# Side-chain choices in a minibinder against the UL24 homolog

The target was the UL24 homolog of Suid alphaherpesvirus 1, in a sequence that may represent one domain of the protein. The site combined a patch of loops and hydrophobic side chains with a neighboring stretch carrying charged and polar groups.

Target sequence: MRIPARFRAGIRCHNRFYERLRRDPSAYGESLFGLPRETLKKASLTLAFEVNLGVRRPDCVCVVRLGVGPHLCFVIELKTCRFPRNLNTPSKRGQRHEGLCQLRDSARLLAAAVPPGGEEITLVPLLVFVAQRSMRVLDVTRLPCTQTRGNASAMAATVRGLAEYVAGPRR

The binder was a 69-residue minibinder with two helices.

Starting sequence: PTEEEKKLSKVFFLFVLKLRYKDFLREVKEAIEKLGDGGDFEKAVKEIEKRYKKNVKEFTENFIKFLNQ

This is the structural model for those sequences.
């Protein structure tokens, strides 16, 4: 049974997003994360894709660490849009609503999975639309962030171990 | 913590404060849209404000302790 062509195009677009973000997180990161490029270059970043949290599998989790200081964890649900002018159609509003529901669940599950520790960690859930052809970020919708305490290094290792997308070699 | 770590952590601290404030404004805006004006609206806004102030105070106090290590 073959997957329809439009679904294969969506899968290829997700994979292109993952590889672009993995290759240079700081260049893509300001439009996506809202953090300055220079700041992202100085932080320790752990990217994990298609992270299996059980009933949910967010497309991307990015743990951003600053030594022992406060840390960030971005939880990303990725949607692709073939025709950028269609972002506000009834179909896209439905996809947005469903994506936000999935994202809320993913953030809750990830927060419950944070290993114990005393470090401040802020979870930042993002629903992201990208243009299929240009891979340009079209829209970022953020759910309310959550503060928690934990072990950020252990959290990074945990999300990496739960990732189901196998990225290419890192050099 | 080193001076470079303190400098970077201040960037993250301000980033989180901005997000918390935007979350607060969104909650108040939603209360206005859903409850109108009256007793229910006033009670909801006071609870939102109380929670926001408590969370910011706690986050700020923890950050100051981190800087003074």
């Amino acid at each position: 049974m073959r997957i329809p062509a439009r679904f294969r195009a969506g899968i290829r677009c997700h994979n292109r997003f993952y590889e672009r973000l993995r290759r240079d997180p700081s260049a893509y990161g300001e439009s996506l994360f809202g953090l300055p490029r220079e700041t992202l270059k100085k932080a320790s970043l752990t990217l994990a894709f298609e992270v299996n949290l059980g009933v949910r599998r967010p497309d991307c989790v990015c743990v951003v660490r600053l030594g022992v200081g406060p840390h960030l964890c971005f939880v990303i649900e990725l949607k692709t849009c073939r025709f950028p002018r269609n972002l506000n159609t009834p179909s896209k509003r439905g996809q947005r609503h469903e994506g936000l529901c999935q994202l809320r669940d993913s953030a809750r599950l990830l927060a419950a999975a944070v290993p114990p520790g005393g470090e401040e960690i802020t979870l930042v859930p993002l629903l992201v639309f990208v243009a299929q052809r240009s891979m340009r970020v079209l829209d970022v919708t953020r759910l309310p962030c959550t503060q928690t305490r934990g072990n950020a290094s252990a959290m990074a290792a945990t999300v990496r171990g739960l990732a189901e997308y196998v990225a290419g070699p890192r050099r | 913590p080193t001076e470079e770590e303190k400098k970077l952590s201040k960037v993250f601290f301000l980033f989180v404060l901005k997000l918390r404030y935007k979350d607060f404004l969104r909650e108040v805006k939603e209360a206005i849209e859903k409850l109108g004006d009256g007793g229910d609206f006033e009670k909801a806004v006071k609870e939102i404000e109380k929670r926001y102030k408590k969370n910011v105070k706690e986050f700020t106090e923890n950050f100051i302790k981190f800087l003074n290590q």

All structures and effects on binding described here came from computation, and none was measured. Each trial applied one or more swaps to the best design so far, called the current lead, and was judged against it.

## The middle of helix 1 and the target's Arg142

Trial 1 combined L19A and K22R. The binder's Leu19 had rested against the target's Val124 and Arg142, with a backbone hydrogen bond to the latter, while binder Lys22 only grazed that arginine. The pair ranked far worse. Ala19 retained just a marginal contact with target Cys145, and Arg22 put a positive charge near Arg142. Lost packing and repulsion were both plausible causes, though the trial could not separate them.

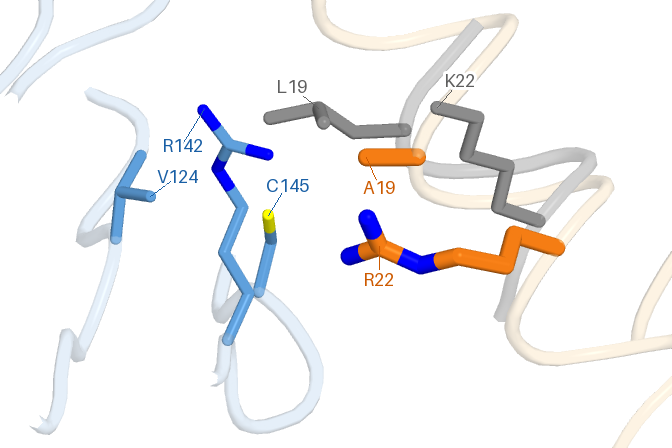
L19A and K22R are shown with target Val124, Arg142 and Cys145, with old side chains in gray, new ones in orange and target residues in blue. Only one of the repeated predictions is pictured each time, with dashes for its possible hydrogen bonds; the discussion ignores those that don't recur across predictions.

In trial 2, K22M alone removed the charge of the lysine at the fringe of target Arg142. The swap was predicted to be neutral and was not kept. Methionine likewise made only glancing contact, which suggested that the lysine had neither contributed nor cost much.

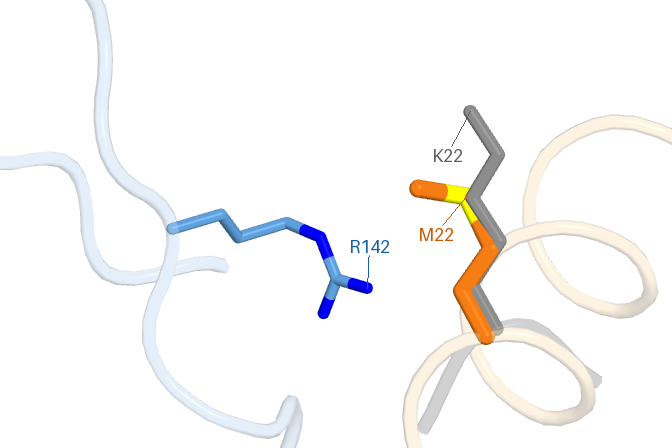
K22M is shown beside target Arg142.

Trial 3, L19Q, put a polar amide where leucine had met target Val124 and Arg142. It was expected to reduce affinity. Gln19 hydrogen-bonded to Arg142 and touched target Cys145, but it left Val124, and binder Asp23 lost its hydrogen bond to the Cys145 backbone. An amide must shed water to enter an interface, and the new bond probably did not repay that cost.

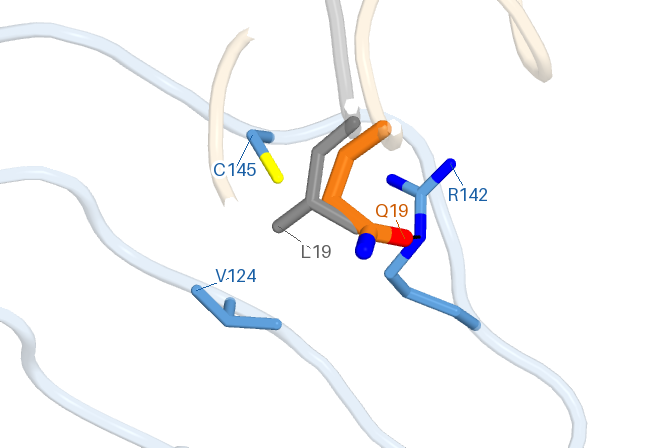
L19Q is shown among target Val124, Arg142 and Cys145.

Trial 4 shortened the same leucine with L19V, preserving its hydrophobic character. This variant ranked worse, leaving the starting design as the current lead. Val19 kept the backbone hydrogen bond and lay against target Arg142 and Cys145, but fell short of Val124. Hydrophobicity alone was apparently insufficient without leucine's length and shape.

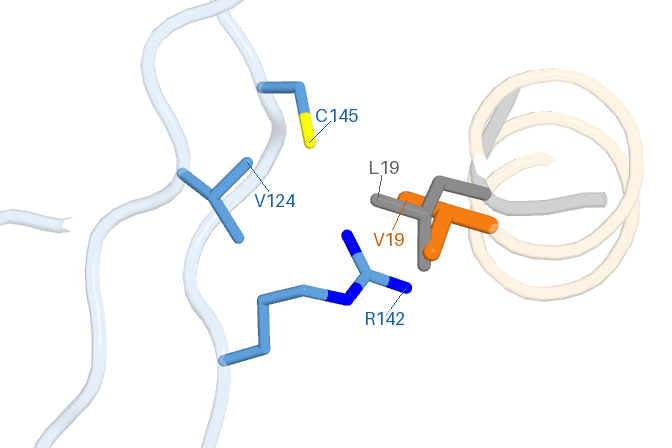
L19V is shown with target Val124, Arg142 and Cys145.

## The target's Val68 loop and nearby strands

Trial 5 made F66L in helix 2, where the binder's phenylalanine had covered target Val68, Gly69 and Pro70. The swap was predicted to improve binding, and the variant became the current lead. Leucine kept the contacts with Val68 and Gly69. Elsewhere, binder Pro1 reached target Val68, binder Glu5 met target Gly67, and binder Ser9 hydrogen-bonded to the Gly69 backbone. The smaller side chain may have let helix 1 settle against this loop, outweighing the loss of binder Leu19's backbone bond and of the contact between binder Phe59 and target Gln147.

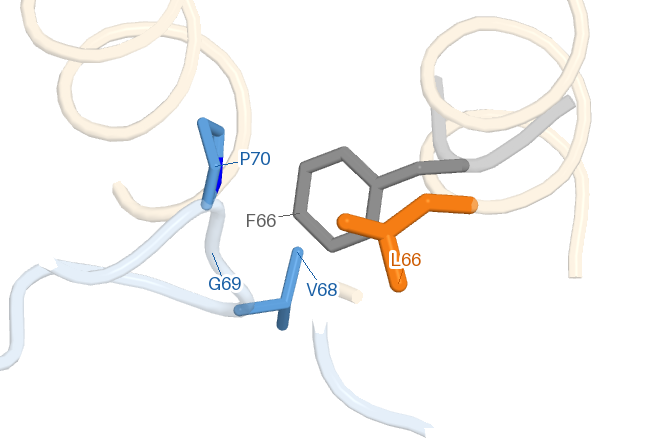
F66L is shown against target Val68, Gly69 and Pro70.

Trial 6 introduced an aromatic ring with L19Y. In the current lead, this leucine touched target Val124, Arg142 and Cys145. Tyrosine was predicted to be strongly deleterious. The binder could not be placed reliably, so no new contacts could be assigned. The ring may have been too bulky, which, together with the earlier swaps, pointed to a preference for a medium-sized nonpolar side chain.

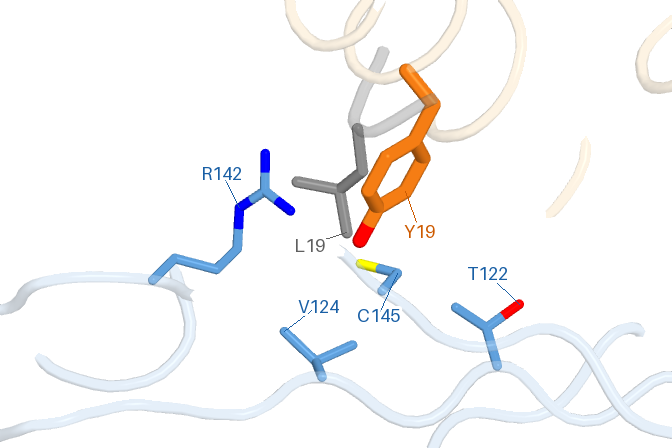
L19Y is overlaid on the earlier design's pose, near target Thr122, Val124, Arg142 and Cys145.

Trial 7 paired S9D with F59V. Binder Ser9 had hydrogen-bonded to the backbone of target Val68 and Gly69, and binder Phe59 had leaned on target Pro70 and Glu120. The variant ranked far worse, and its position on the target was uncertain. Aspartate cannot donate a hydrogen bond as serine does, and valine offers less surface than phenylalanine, so either swap could have been responsible.

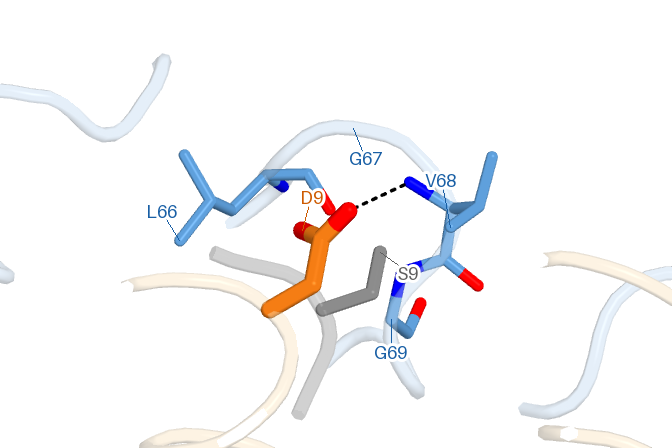
S9D is shown beside target Leu66, Gly67, Val68 and Gly69.

In trial 8, F59T alone replaced the ring lying on target Pro70 and Glu120. A large reduction in affinity was expected, and the current lead stood. Thr59 formed a hydrogen bond to target Gln147 but made neither of the ring's contacts, while binder Leu19 regained its backbone bond. These polar gains seemed a poor exchange for a broad nonpolar face against proline.

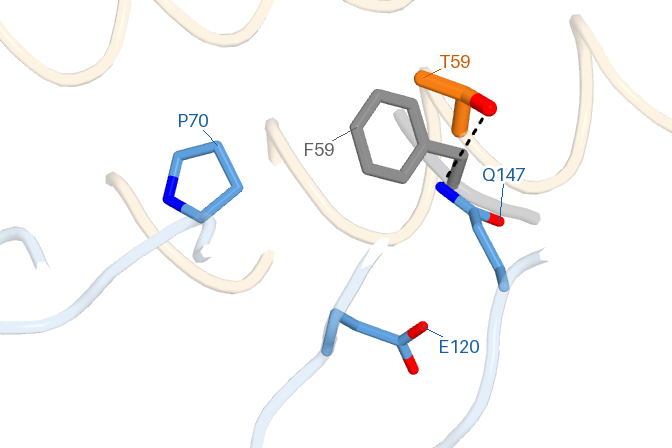
F59T is shown with target Pro70, Glu120 and Gln147.

## The polar surface from target Arg142 to Gln147

Trial 9 brought together K22E and L66K. The binder's Lys22 had skimmed target Arg142, and the binder's Leu66 had touched target Val68 and Gly69. The combination was expected to enhance affinity, and both swaps were carried forward. Glu22 formed a salt bridge with Arg142, while Lys66 stayed against Val68 and hydrogen-bonded to the backbone of target Gly118. Binder Val16 also reached target Pro70, although some contacts lapsed, including that of binder Leu19 with target Val124. Charge complementarity was an attractive explanation, but neither swap was tested alone.

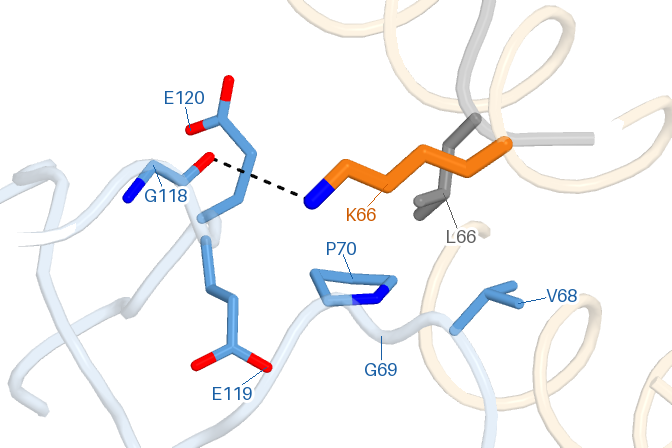
L66K is shown with target Val68 to Pro70 and Gly118 to Glu120.

Trial 10 combined D23Y, F59W and K66S. Binder Asp23 had formed a salt bridge with target Arg142, touched Pro144 and hydrogen-bonded to the Cys145 backbone. On helix 2, Phe59 had met target Pro70 and Glu120, and Lys66 target Val68 and Gly118. Together the swaps were predicted to impair binding severely, and no dependable arrangement of the complex emerged. Removing the carboxylate, enlarging the ring and shortening the lysine could each have contributed.

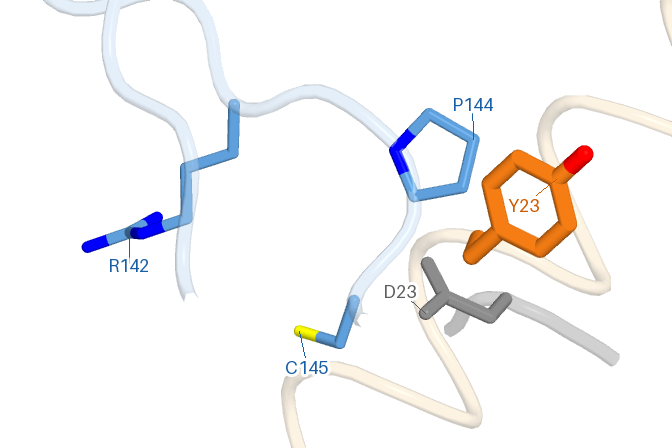
D23Y is shown near target Arg142, Pro144 and Cys145.

Trial 11 made R26M. The binder's arginine had touched target Pro144 and hydrogen-bonded to the backbone of target Arg142, close to that residue's positive charge. The ranking was essentially unchanged, and arginine was retained. Met26 kept only the Pro144 contact, so relief from repulsion may have roughly offset the lost hydrogen bond.

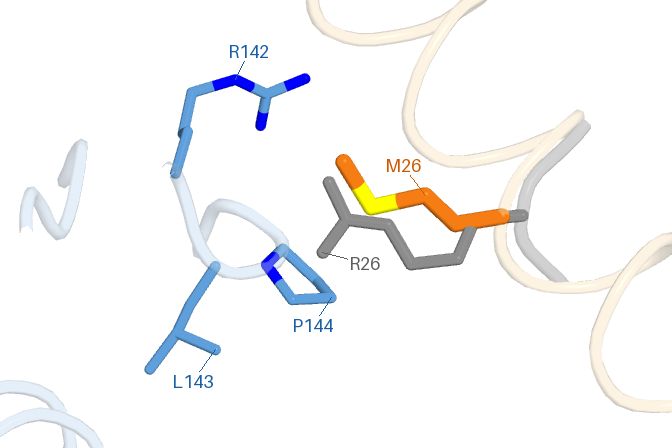
R26M is shown alongside target Arg142, Leu143 and Pro144.

Trial 12 applied F15N, R20Y and D23L. Binder Phe15 had nestled among target Gly34, Leu35, Leu72 and Phe74, binder Arg20 had hydrogen-bonded to target Gln147, and binder Asp23 had engaged target Arg142, Pro144 and Cys145. This design ranked far worse and could not be positioned with confidence. Stripping a hydrophobic contact and a salt bridge at once probably asked too much of the interface, although the individual costs remained unknown.

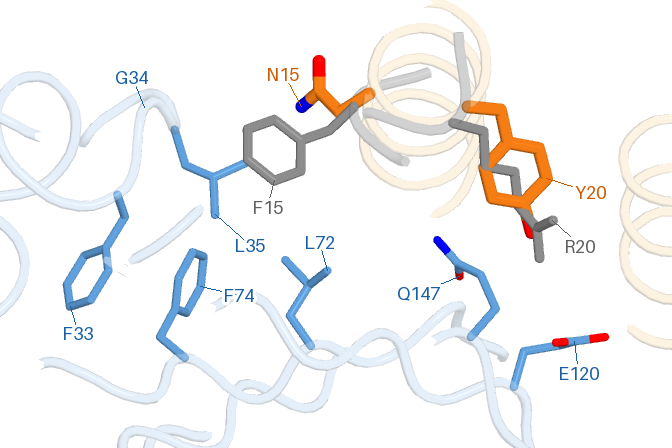
R20Y and F15N are overlaid on the earlier design's pose, with target residues including Leu35, Leu72, Phe74 and Gln147.

Trial 13 joined R20L to K66Y, replacing the side chains that had hydrogen-bonded to target Gln147 and Gly118, respectively. The pair was predicted to be deleterious and was set aside. Leu20 still touched Gln147, and Tyr66 spread over target Val68, Gly69 and Pro70, but both hydrogen bonds disappeared. Binder Pro1 and Ser9 also lost their interactions with Val68. As with the original phenylalanine, a ring at binder position 66 may have hindered helix 1 from approaching the loop, though R20L could also have been the cause.

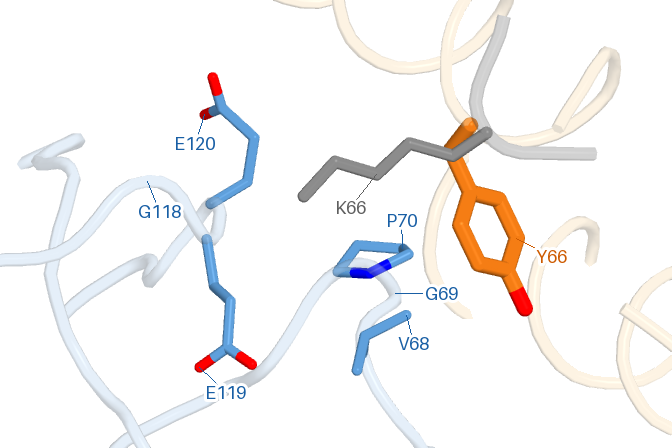
K66Y is shown with target Val68 to Pro70 and Gly118 to Glu120.

## The early turns of helix 1 and the hydrophobic patch

Trial 14 combined F12V and R20M. Binder Phe12 had spanned target Leu35, Thr39, Val64, Leu66, Pro70 and Leu72, while binder Arg20 had bonded to target Gln147. The predicted effect was neutral, so the current lead was unchanged. Val12 retained Leu66, Pro70 and Leu72, and Met20 touched Gln147 without a hydrogen bond. Binder Val11 and Phe13 gained contacts with target Pro36 and Pro70, respectively, suggesting that neighbors could compensate for the missing ring.

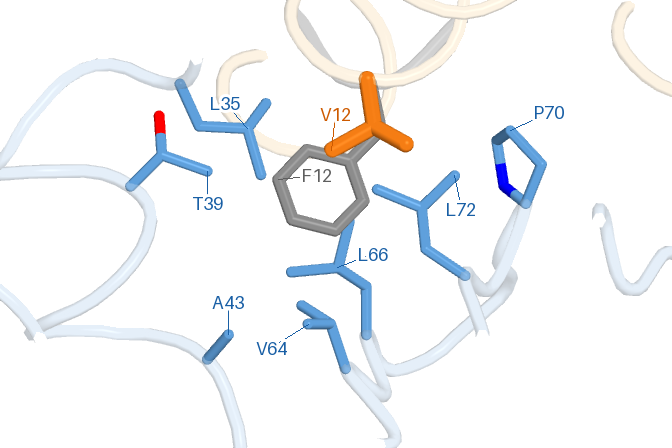
F12V is shown among target residues including Leu35, Thr39, Val64, Leu66, Pro70 and Leu72.

Trial 15, F15Y, added a hydroxyl to the ring seated against target Gly34, Leu35, Leu72 and Phe74. It ranked about level with the current lead and was not adopted. Tyr15 preserved all but the Gly34 contact and hydrogen-bonded to the backbone of target Phe33. The ring probably did most of the work, with the new bond merely paying for the hydroxyl's removal from water.

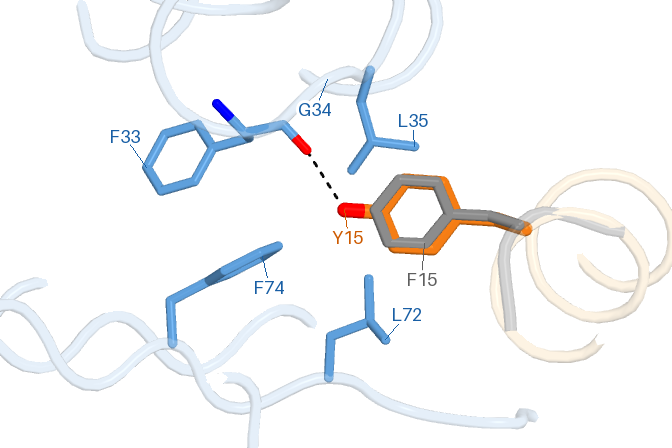
F15Y is shown with target Phe33, Gly34, Leu35, Leu72 and Phe74.

Trial 16 comprised E4F, V11H and F13L. Binder Glu4 had formed a salt bridge with target Lys42, whereas binder Val11 and Phe13 had only brushed target Thr39 and Pro70. These swaps were predicted to impair binding, and none was kept. Phe4 lay against Lys42 without pairing with its charge, His11 found no consistent partner, and Leu13 remained peripheral. The lost salt bridge was a reasonable suspect, but its effect was not isolated.

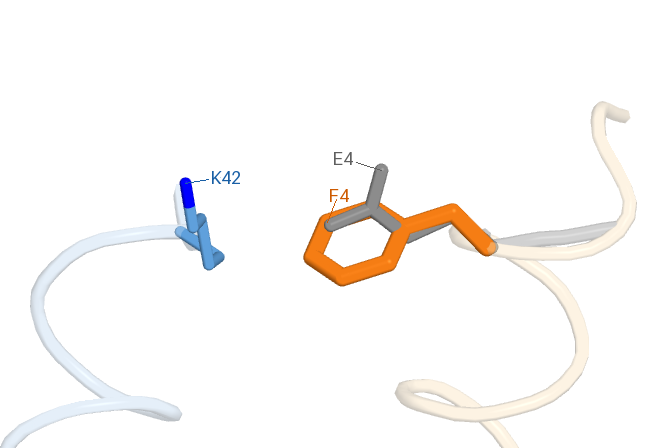
E4F is shown beside target Lys42.

Trial 17 combined S9G, F12V and I32R. In the binder, Ser9 had hydrogen-bonded to the backbone of target Val68, Phe12 had covered the hydrophobic patch, and Ile32 had made no lasting target contact. The variant ranked better and became the current lead. Gly9 skirted the target loop, Val12 sat against target Leu66, Pro70 and Leu72, and Arg32 had no regular partner on the target. Binder Leu8, Val11 and Leu19 gained contacts with target Thr39, Pro36 and Val124, respectively, while binder Lys66 left Val68. Smaller side chains may have allowed the helix to seat differently, but no single swap could be credited, and the contacts revealed no role for Arg32.

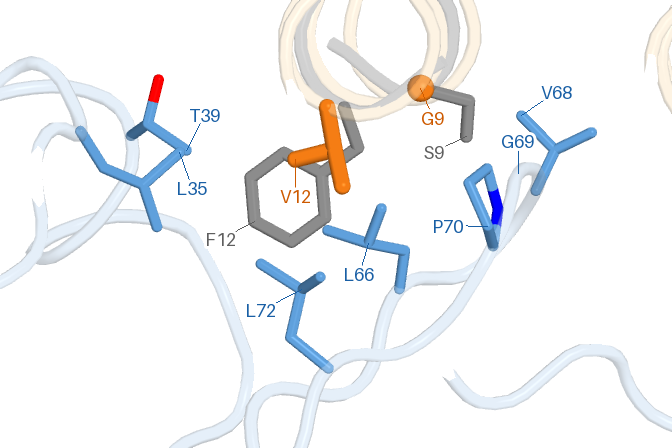
F12V and S9G are shown with target Leu35, Thr39, Leu66, Val68, Gly69, Pro70 and Leu72.

## The whole interface

The best design overall came from trial 17 and ranked far better than the start. It carried S9G, F12V, K22E, I32R and F66K, the last by way of leucine.

Final sequence: PTEEEKKLGKVVFLFVLKLRYEDFLREVKEAREKLGDGGDFEKAVKEIEKRYKKNVKEFTENFIKKLNQ

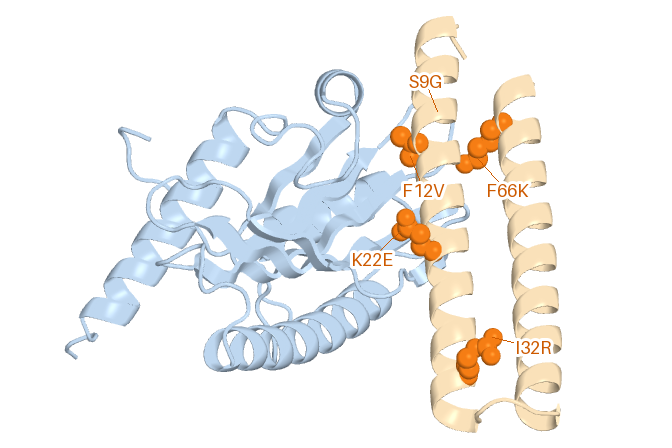
The whole final complex is shown with the target in pale blue, the binder in pale orange and side chains that differ from the start as orange spheres.

In this confidently predicted interface, helix 1 supplied most of the contacts. The predictions favored a nonpolar binder face comprising Leu8, Val11, Val12, Val16, an aromatic ring at position 15 and leucine at position 19. Position 12 accommodated valine or phenylalanine, whereas smaller, polar and aromatic replacements for Leu19 all ranked worse. On helix 2, the favored designs kept Phe59 against target Pro70 and had a nonaromatic leucine or lysine at binder position 66.

Around that face, the predictions favored designs with acidic binder residues opposite the target's positive charges: Glu4 facing Lys42, and Glu22 and Asp23 facing Arg142. Support for these pairs came from combined swaps and was therefore less direct. The predictions argued against giving up those salt bridges, adding an arginine beside target Arg142, or trading well-fitted hydrophobic packing at binder positions 19 and 59 for a hydrogen bond.